The target is an ImmA/IrrE family metallo-endopeptidase from Selenomonas.

Target sequence: MDIRKKVQQLIRRHGTNNPERLARTMGINVIYIDLGGSVYGTYLKYKRVKTILIDAERTPEHLRRFVLAHELGHAVCTPDANTSWISAYTLALNTDRIEREANTFAVELLLPDSFIRENEGCSIYQLARLRGVPEGLVELKGIA

Starting binder: SSEAARIAKRLEGLLERLKKAGVDEALEILKDFREAVEGFSQDLADIMQYGIDGLQRHKSKGEYENALMRAWMYARYVIHLIKEAAAQ

Here is the predicted structure of the unmutated complex.
Amino acid sequence: MDIRKKVQQLIRRHGTNNPERLARTMGINVIYIDLGGSVYGTYLKYKRVKTILIDAERTPEHLRRFVLAHELGHAVCTPDANTSWISAYTLALNTDRIEREANTFAVELLLPDSFIRENEGCSIYQLARLRGVPEGLVELKGIA
Amino acid sequence: SSEAARIAKRLEGLLERLKKAGVDEALEILKDFREAVEGFSQDLADIMQYGIDGLQRHKSKGEYENALMRAWMYARYVIHLIKEAAAQ
């Protein structure tokens, strides 16, 4: 799957790159609950119902956006895959294809080409910080 | 309702025990959880059963730990839904 093209198509179709708005329009439940301290989020599917759980207790607000975008990546790219729970950081990048695809989805969604072009005076790292993308994952951004 | 609140409190107690449980006890606790939920909602019990099935199918220590964490998260989700019902 070409993750970058899929993300661009979703943004065009739904008119937003906001992962919470995208989840809503796609019929994916997003629930904020206490996940017990070491888990930031997870994706689960029961029958036809897709649900994303986001830790509400200890996860900083700006990181919640990245975690939600990552889990939305699972819902879109690998809806039936049984994935492990996630830390939003670099270990997921080095473990397997499914987690790399979800990270790539999140990076492309939060840092769309139009946002980068509109902010030519800022480095990609400044823009990543503004959008909640972890610094170690910036290299996943595709070249226009 | 007071029934949903009582069930939620019992289920939270089972999860506290699960945090400290060894391999032999963890499955028993999750089955007790499912049975308690079943009296309230079959759909919620089915969600919990999905996590129990994953735990029973594990093939390695690493797979067991991941399956247990997912089962725990499903249980937290079920408690959340029961508490929402109790608040209405």

Every structure and outcome here comes from computer prediction, not laboratory measurement.

## N66S and M73N

Binder N66 grazes target S84 and W85, while binder M73 rests against target V39, T42 and W85. How is predicted binding affected by N66S with M73N? Negatively, so the starting binder remains the parent, the design we build on. The mutant cannot be placed reliably. Lost methionine packing may matter, but neither replacement is tested alone.

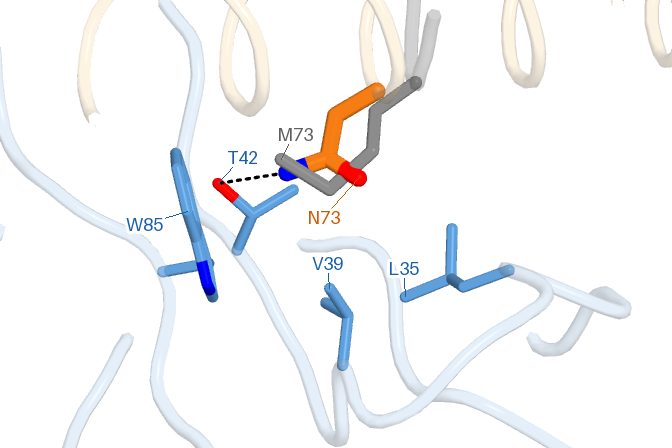
M73N near target V39, T42 and W85, with the old side chain gray, the new orange and target residues blue. In every panel, a dashed line is a polar contact in that particular model; some don't hold up in repeat predictions, and the text doesn't count them.

## R70T and Y74I

Binder R70 hydrogen-bonds to target T42 and the backbone of Y43 and T83; binder Y74 meets target L44. Is binding better after R70T with Y74I, or not? It is predicted to be worse. With no dependable pose, we cannot tell which replacement hurts.

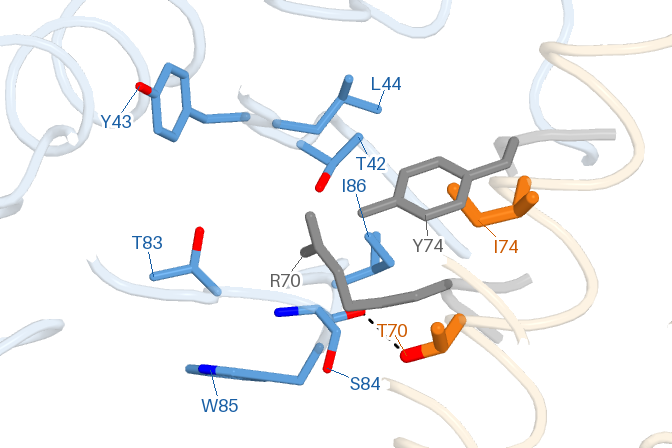
R70T and Y74I near target T42, Y43, L44 and T83.

## M69I

Binder M69 lies against target V39 and W85. What does M69I do to binding? It greatly strengthens predicted binding, and this mutant becomes the parent. I69 keeps the W85 contact. Binder Y50 gains target Y46 and binder W72 bonds to the target's D34 backbone, while binder R70 loses bonds to T42 and T83. Perhaps the shorter, branched side chain lets the helices settle differently.

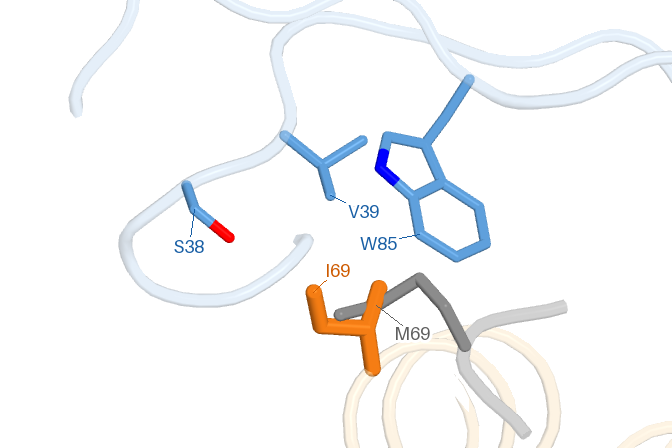
M69I near target S38, V39 and W85.

## D46R

Binder D46 touches and hydrogen-bonds to target Y46. How is binding affected by D46R? Very negatively, in the prediction, and no reliable pose emerges. A long, positive side chain may be unwelcome beside target K47.

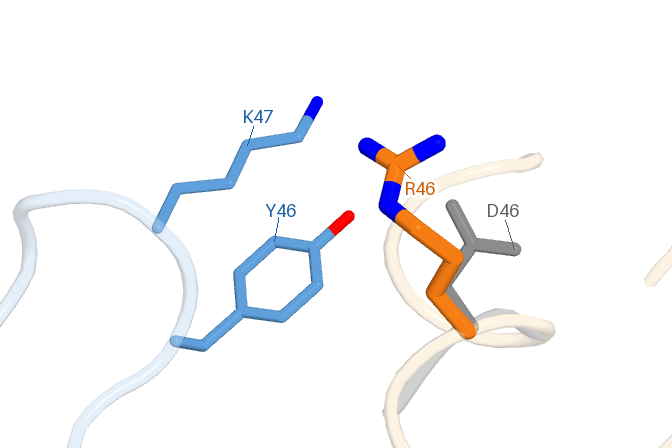
D46R laid onto the parent's pose, near target Y46 and K47.

## I47W and I69W

Binder I47 contacts target Y46, and binder I69 contacts target W85. Is predicted binding better after I47W with I69W? No, it is far worse. The placement is uncertain, though either bulky ring could crowd the interface.

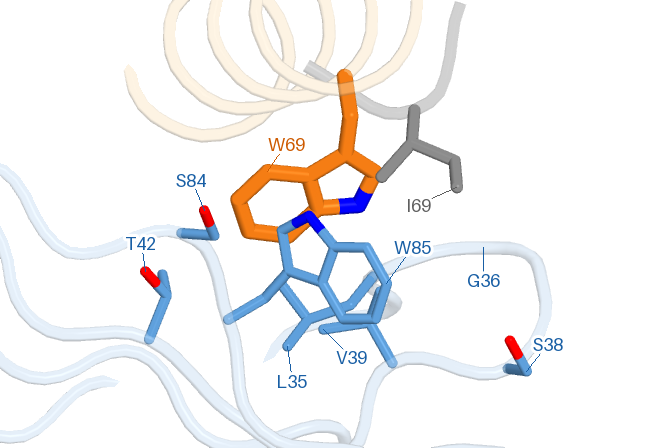
I69W near target S38, V39 and W85.

## D43M and H80I

Binder D43 hydrogen-bonds to target Y46 and forms a salt bridge with K47; binder H80 sits against target I31 and I33. What do D43M and H80I do to binding? They sharply weaken it in the model, leaving no trustworthy pose. Both remove polar groups, and either loss could contribute.

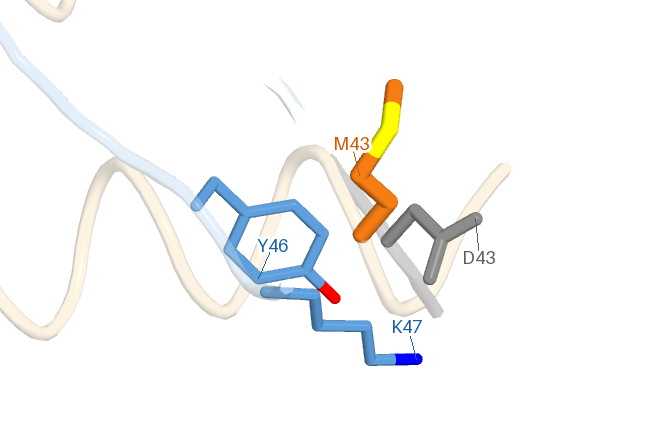
D43M laid onto the parent's pose, near target Y46 and K47.

## W72N

Binder W72 covers target L35 and G36 and bonds to the D34 backbone. How is predicted binding affected by W72N? Positively, and the replacement joins the parent. N72 has no steady contact, but binder R76 now forms a salt bridge with target D34 and leans on L35. Removing the large ring plausibly lets arginine reach this loop.

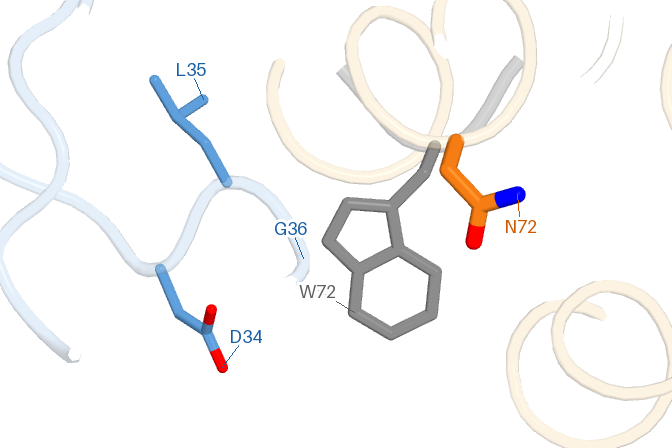
W72N near target D34, L35 and G36.

## I47L and H80R

Binder I47 touches target Y46, and binder H80 touches target I31 and I33. Is binding better after I47L with H80R, or not? It is predicted to be much worse. Both new residues keep those partners and add hydrogen bonds involving backbone, but binder D43 and D46 lose their bonds to target Y46, which may outweigh the gains.

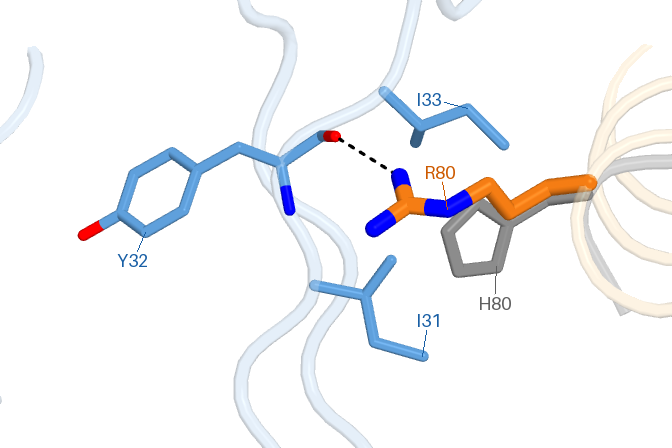
H80R near target I31, Y32 and I33.

## Y74E

In this parent, binder Y74 only brushes target L44. What does Y74E do to binding? It weakens predicted binding. E74 finds no lasting partner, and a charge probably sits poorly near that leucine.

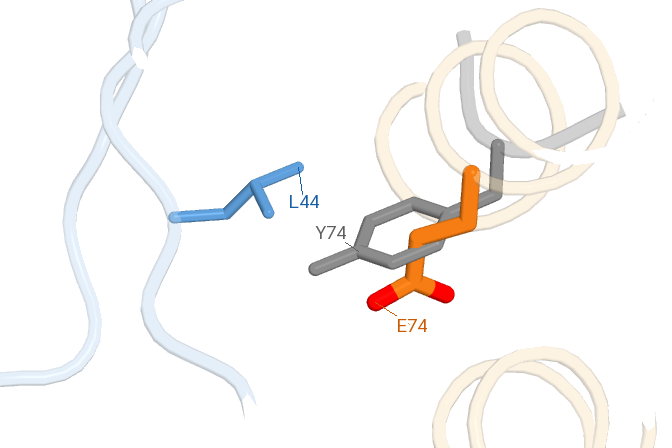
Y74E near target L44.

## Y50D and H80V

Binder Y50 leans on target Y46, while binder H80 spans target I31 and I33. How is modelled binding affected by Y50D with H80V? Negatively. D50 makes no stable contact and V80 reaches only I33, so reduced packing at either site could be responsible.

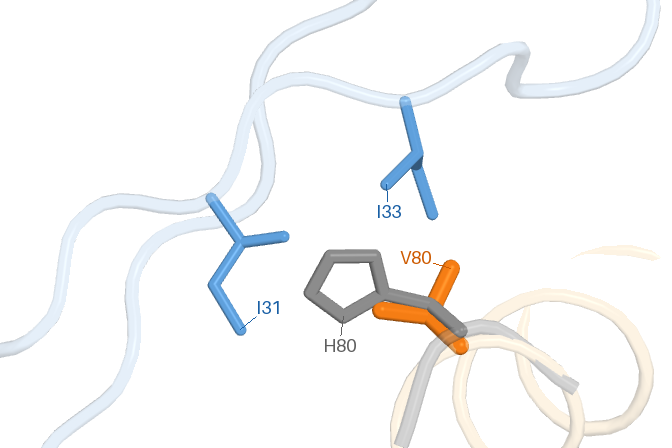
H80V near target I31 and I33.

## I47S

Binder I47 presses against target Y46. Is predicted binding better after I47S? No, far worse. Serine hardly reaches the ring, and binder D43 loses its hold on it too. In this parent, isoleucine may help keep the neighbouring contacts aligned.

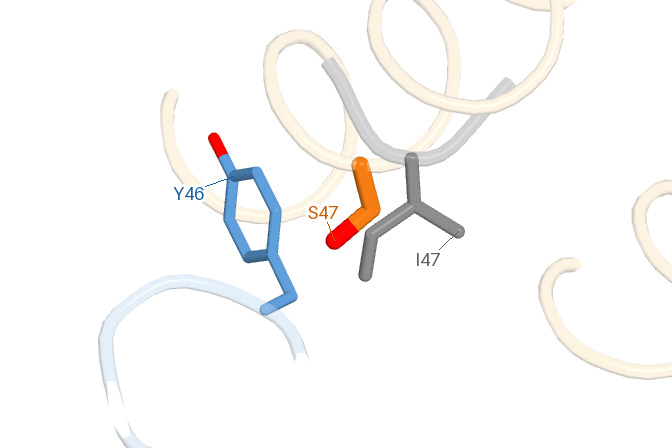
I47S near target Y46.

## H80L

Binder H80 rests on the target strand bearing I31 and I33. What does H80L do to binding? It weakens it, by prediction. Leucine touches both isoleucines, though binder Y77 slips off target T51. Matching nonpolar with nonpolar is apparently not enough here.

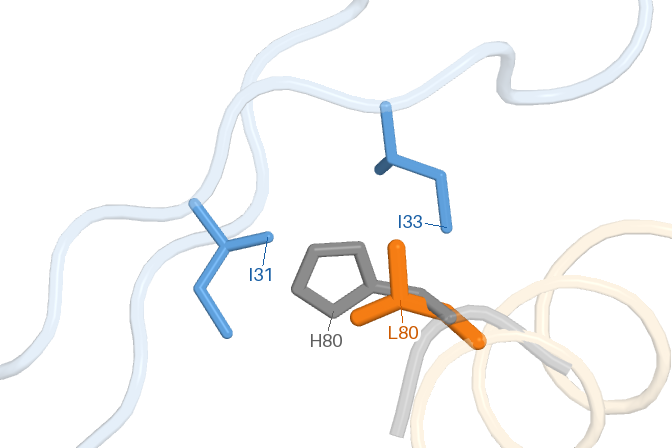
H80L near target I31 and I33.

## I69N

Binder I69 now sits against target S38. How is predicted binding affected by I69N? Negatively. N69 reaches target V39 and W85, but tucking an amide against these largely nonpolar groups may cost more in lost hydration than it returns.

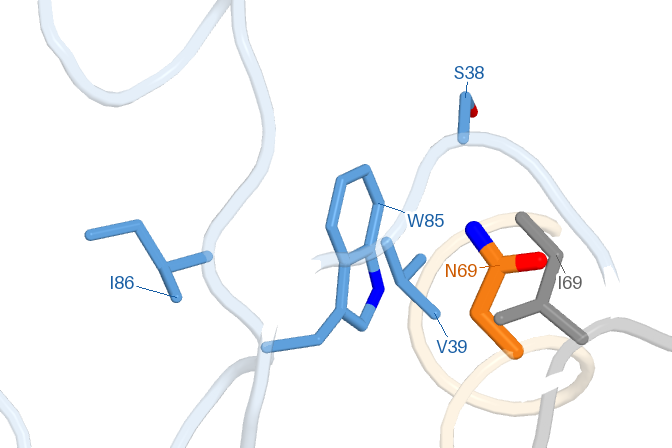
I69N near target S38, V39 and W85.

## H80M

Binder H80 still contacts target I31 and I33. Is binding better after H80M, or not? Not better: the prediction is worse. Methionine keeps both partners, so the contacts do not explain the drop.

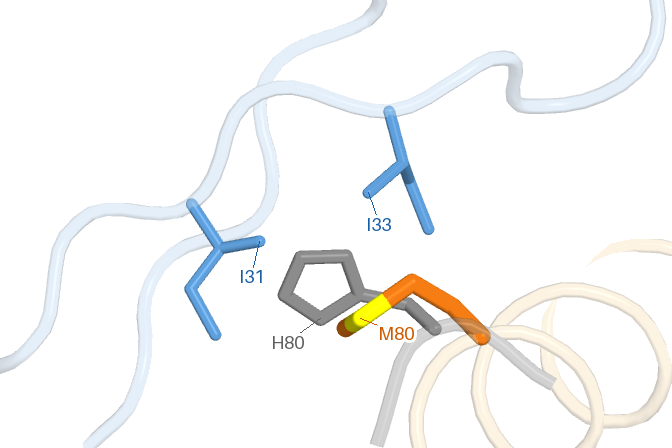
H80M near target I31 and I33.

## Y50Q and R70V

Binder Y50 lies against target Y46, while binder R70 now only skims target T83 and S84. What do Y50Q and R70V do to binding? They strengthen predicted binding, and both pass into the parent. Q50 hydrogen-bonds to the target's K45 backbone, and V70 meets target W85. Binder Y74 also bonds to target T83, binder N72 to the L35 backbone, and binder R57 touches target N82. Either replacement, or both, could drive the gain.

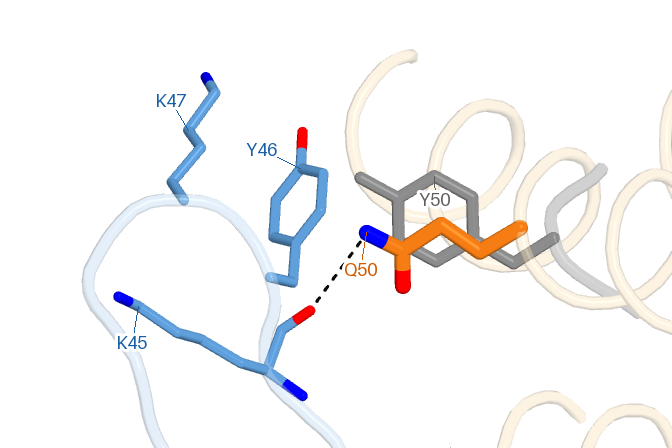
Y50Q near target K45, Y46 and K47.

## D46G and I47A

Binder D46 and I47 both touch target Y46, the aspartate adding a hydrogen bond. How is predicted binding affected by D46G with I47A? It isn't, really, and the parent stays. Both small residues scarcely reach the tyrosine, but binder Q50 now lies against it. That may compensate in a way unavailable to the earlier I47S mutant.

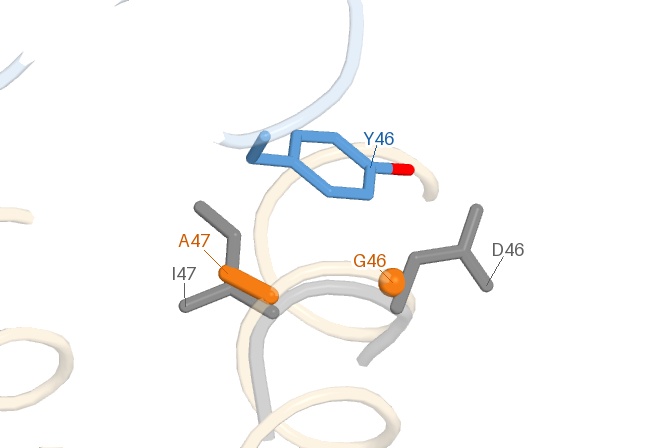
D46G and I47A near target Y46.

## N66M and M73Y

Binder N66 touches target W85, and binder M73 nestles among target V39, T42 and W85. Is binding better after N66M with M73Y? No, it is predicted to be far worse. M66 has no steady partner, Y73 meets target T42 and L53, and binder Y74 lets go of target T83. Withdrawal from W85 is a plausible cause.

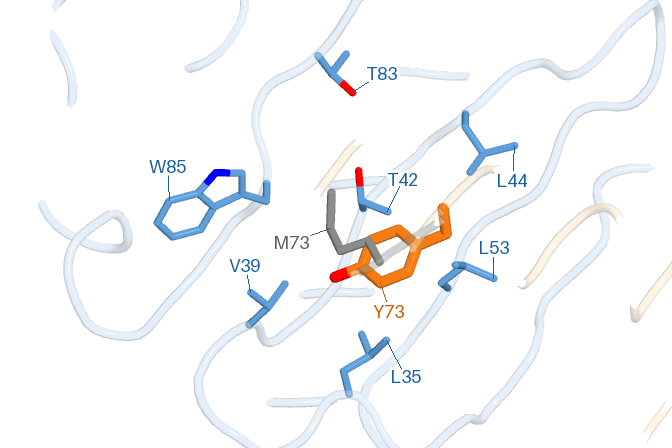
M73Y near target V39, T42, L53 and W85.

## Y74H

Binder Y74 now contacts target L44 and T83, hydrogen-bonding to the latter. What does Y74H do to binding? It weakens modelled binding. Histidine only grazes T83 and is probably too short to bridge the two.

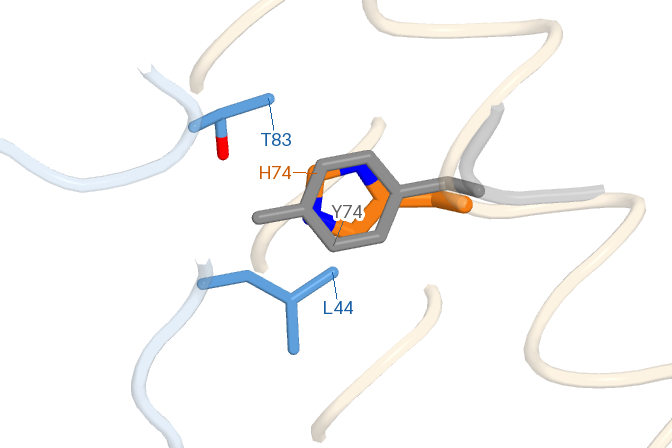
Y74H near target L44 and T83.

## R57E and R76S

Binder R57 touches target N82; binder R76 rests on target L35 and holds D34 by a salt bridge and a backbone hydrogen bond. How is predicted binding affected by R57E with R76S? Negatively. E57 bonds to N82, but S76 hardly reaches the loop. The lost salt bridge is a likely cause, though it is not isolated.

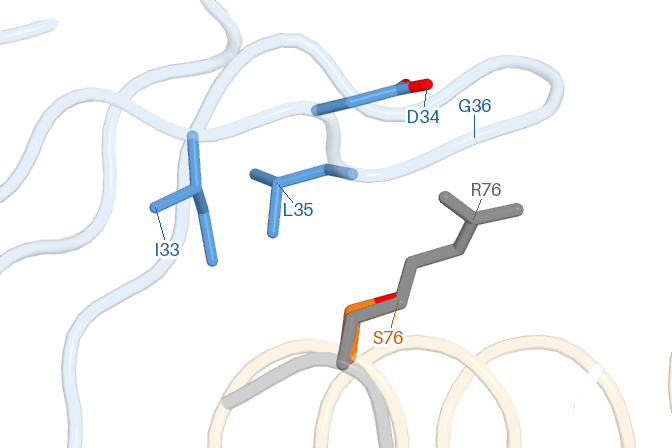
R76S near target I33, D34 and L35.

## What this target wants

The best design carries M69I, W72N, Y50Q and R70V, and is predicted to bind far better than the start.

Final binder: SSEAARIAKRLEGLLERLKKAGVDEALEILKDFREAVEGFSQDLADIMQQGIDGLQRHKSKGEYENALIVANMYARYVIHLIKEAAAQ

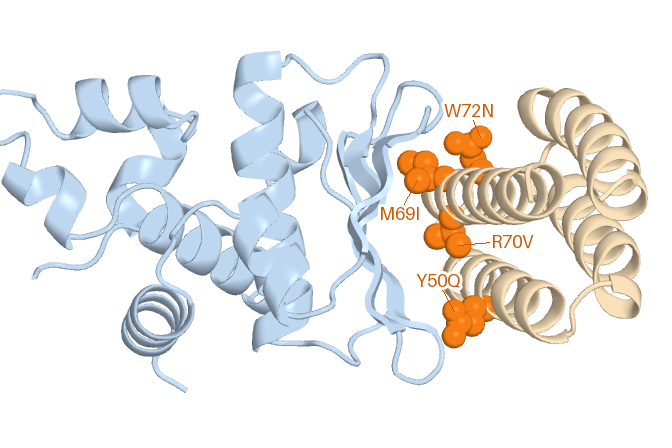
The final complex, with the target pale blue, the binder pale orange and changed side chains as orange spheres.

Along binder helix 4, the predictions favor moderately sized nonpolar side chains, I69, V70 and M73, around target W85. They favor tyrosine at binder position 74, spanning target L44 and T83, and a compact N72 that seems to leave binder R76 room to pair with target D34. Binder H80 outperforms leucine and methionine against target I31 and I33. Binder Y77, never replaced, contacts target L44, T51 and L53.

Along helix 3, the favored design surrounds target Y46 with binder D43, D46 and I47, while D43 pairs with target K47 and binder Q50 bonds to the target's K45 backbone. In that setting, binder positions 46 and 47 tolerate shrinking together.

The predictions discourage arginine at binder position 46, serine at 47, asparagine at 69, and glutamate or histidine at 74. Bulky rings at 47, 69 and 73 also look risky, although each appears only in a double mutant.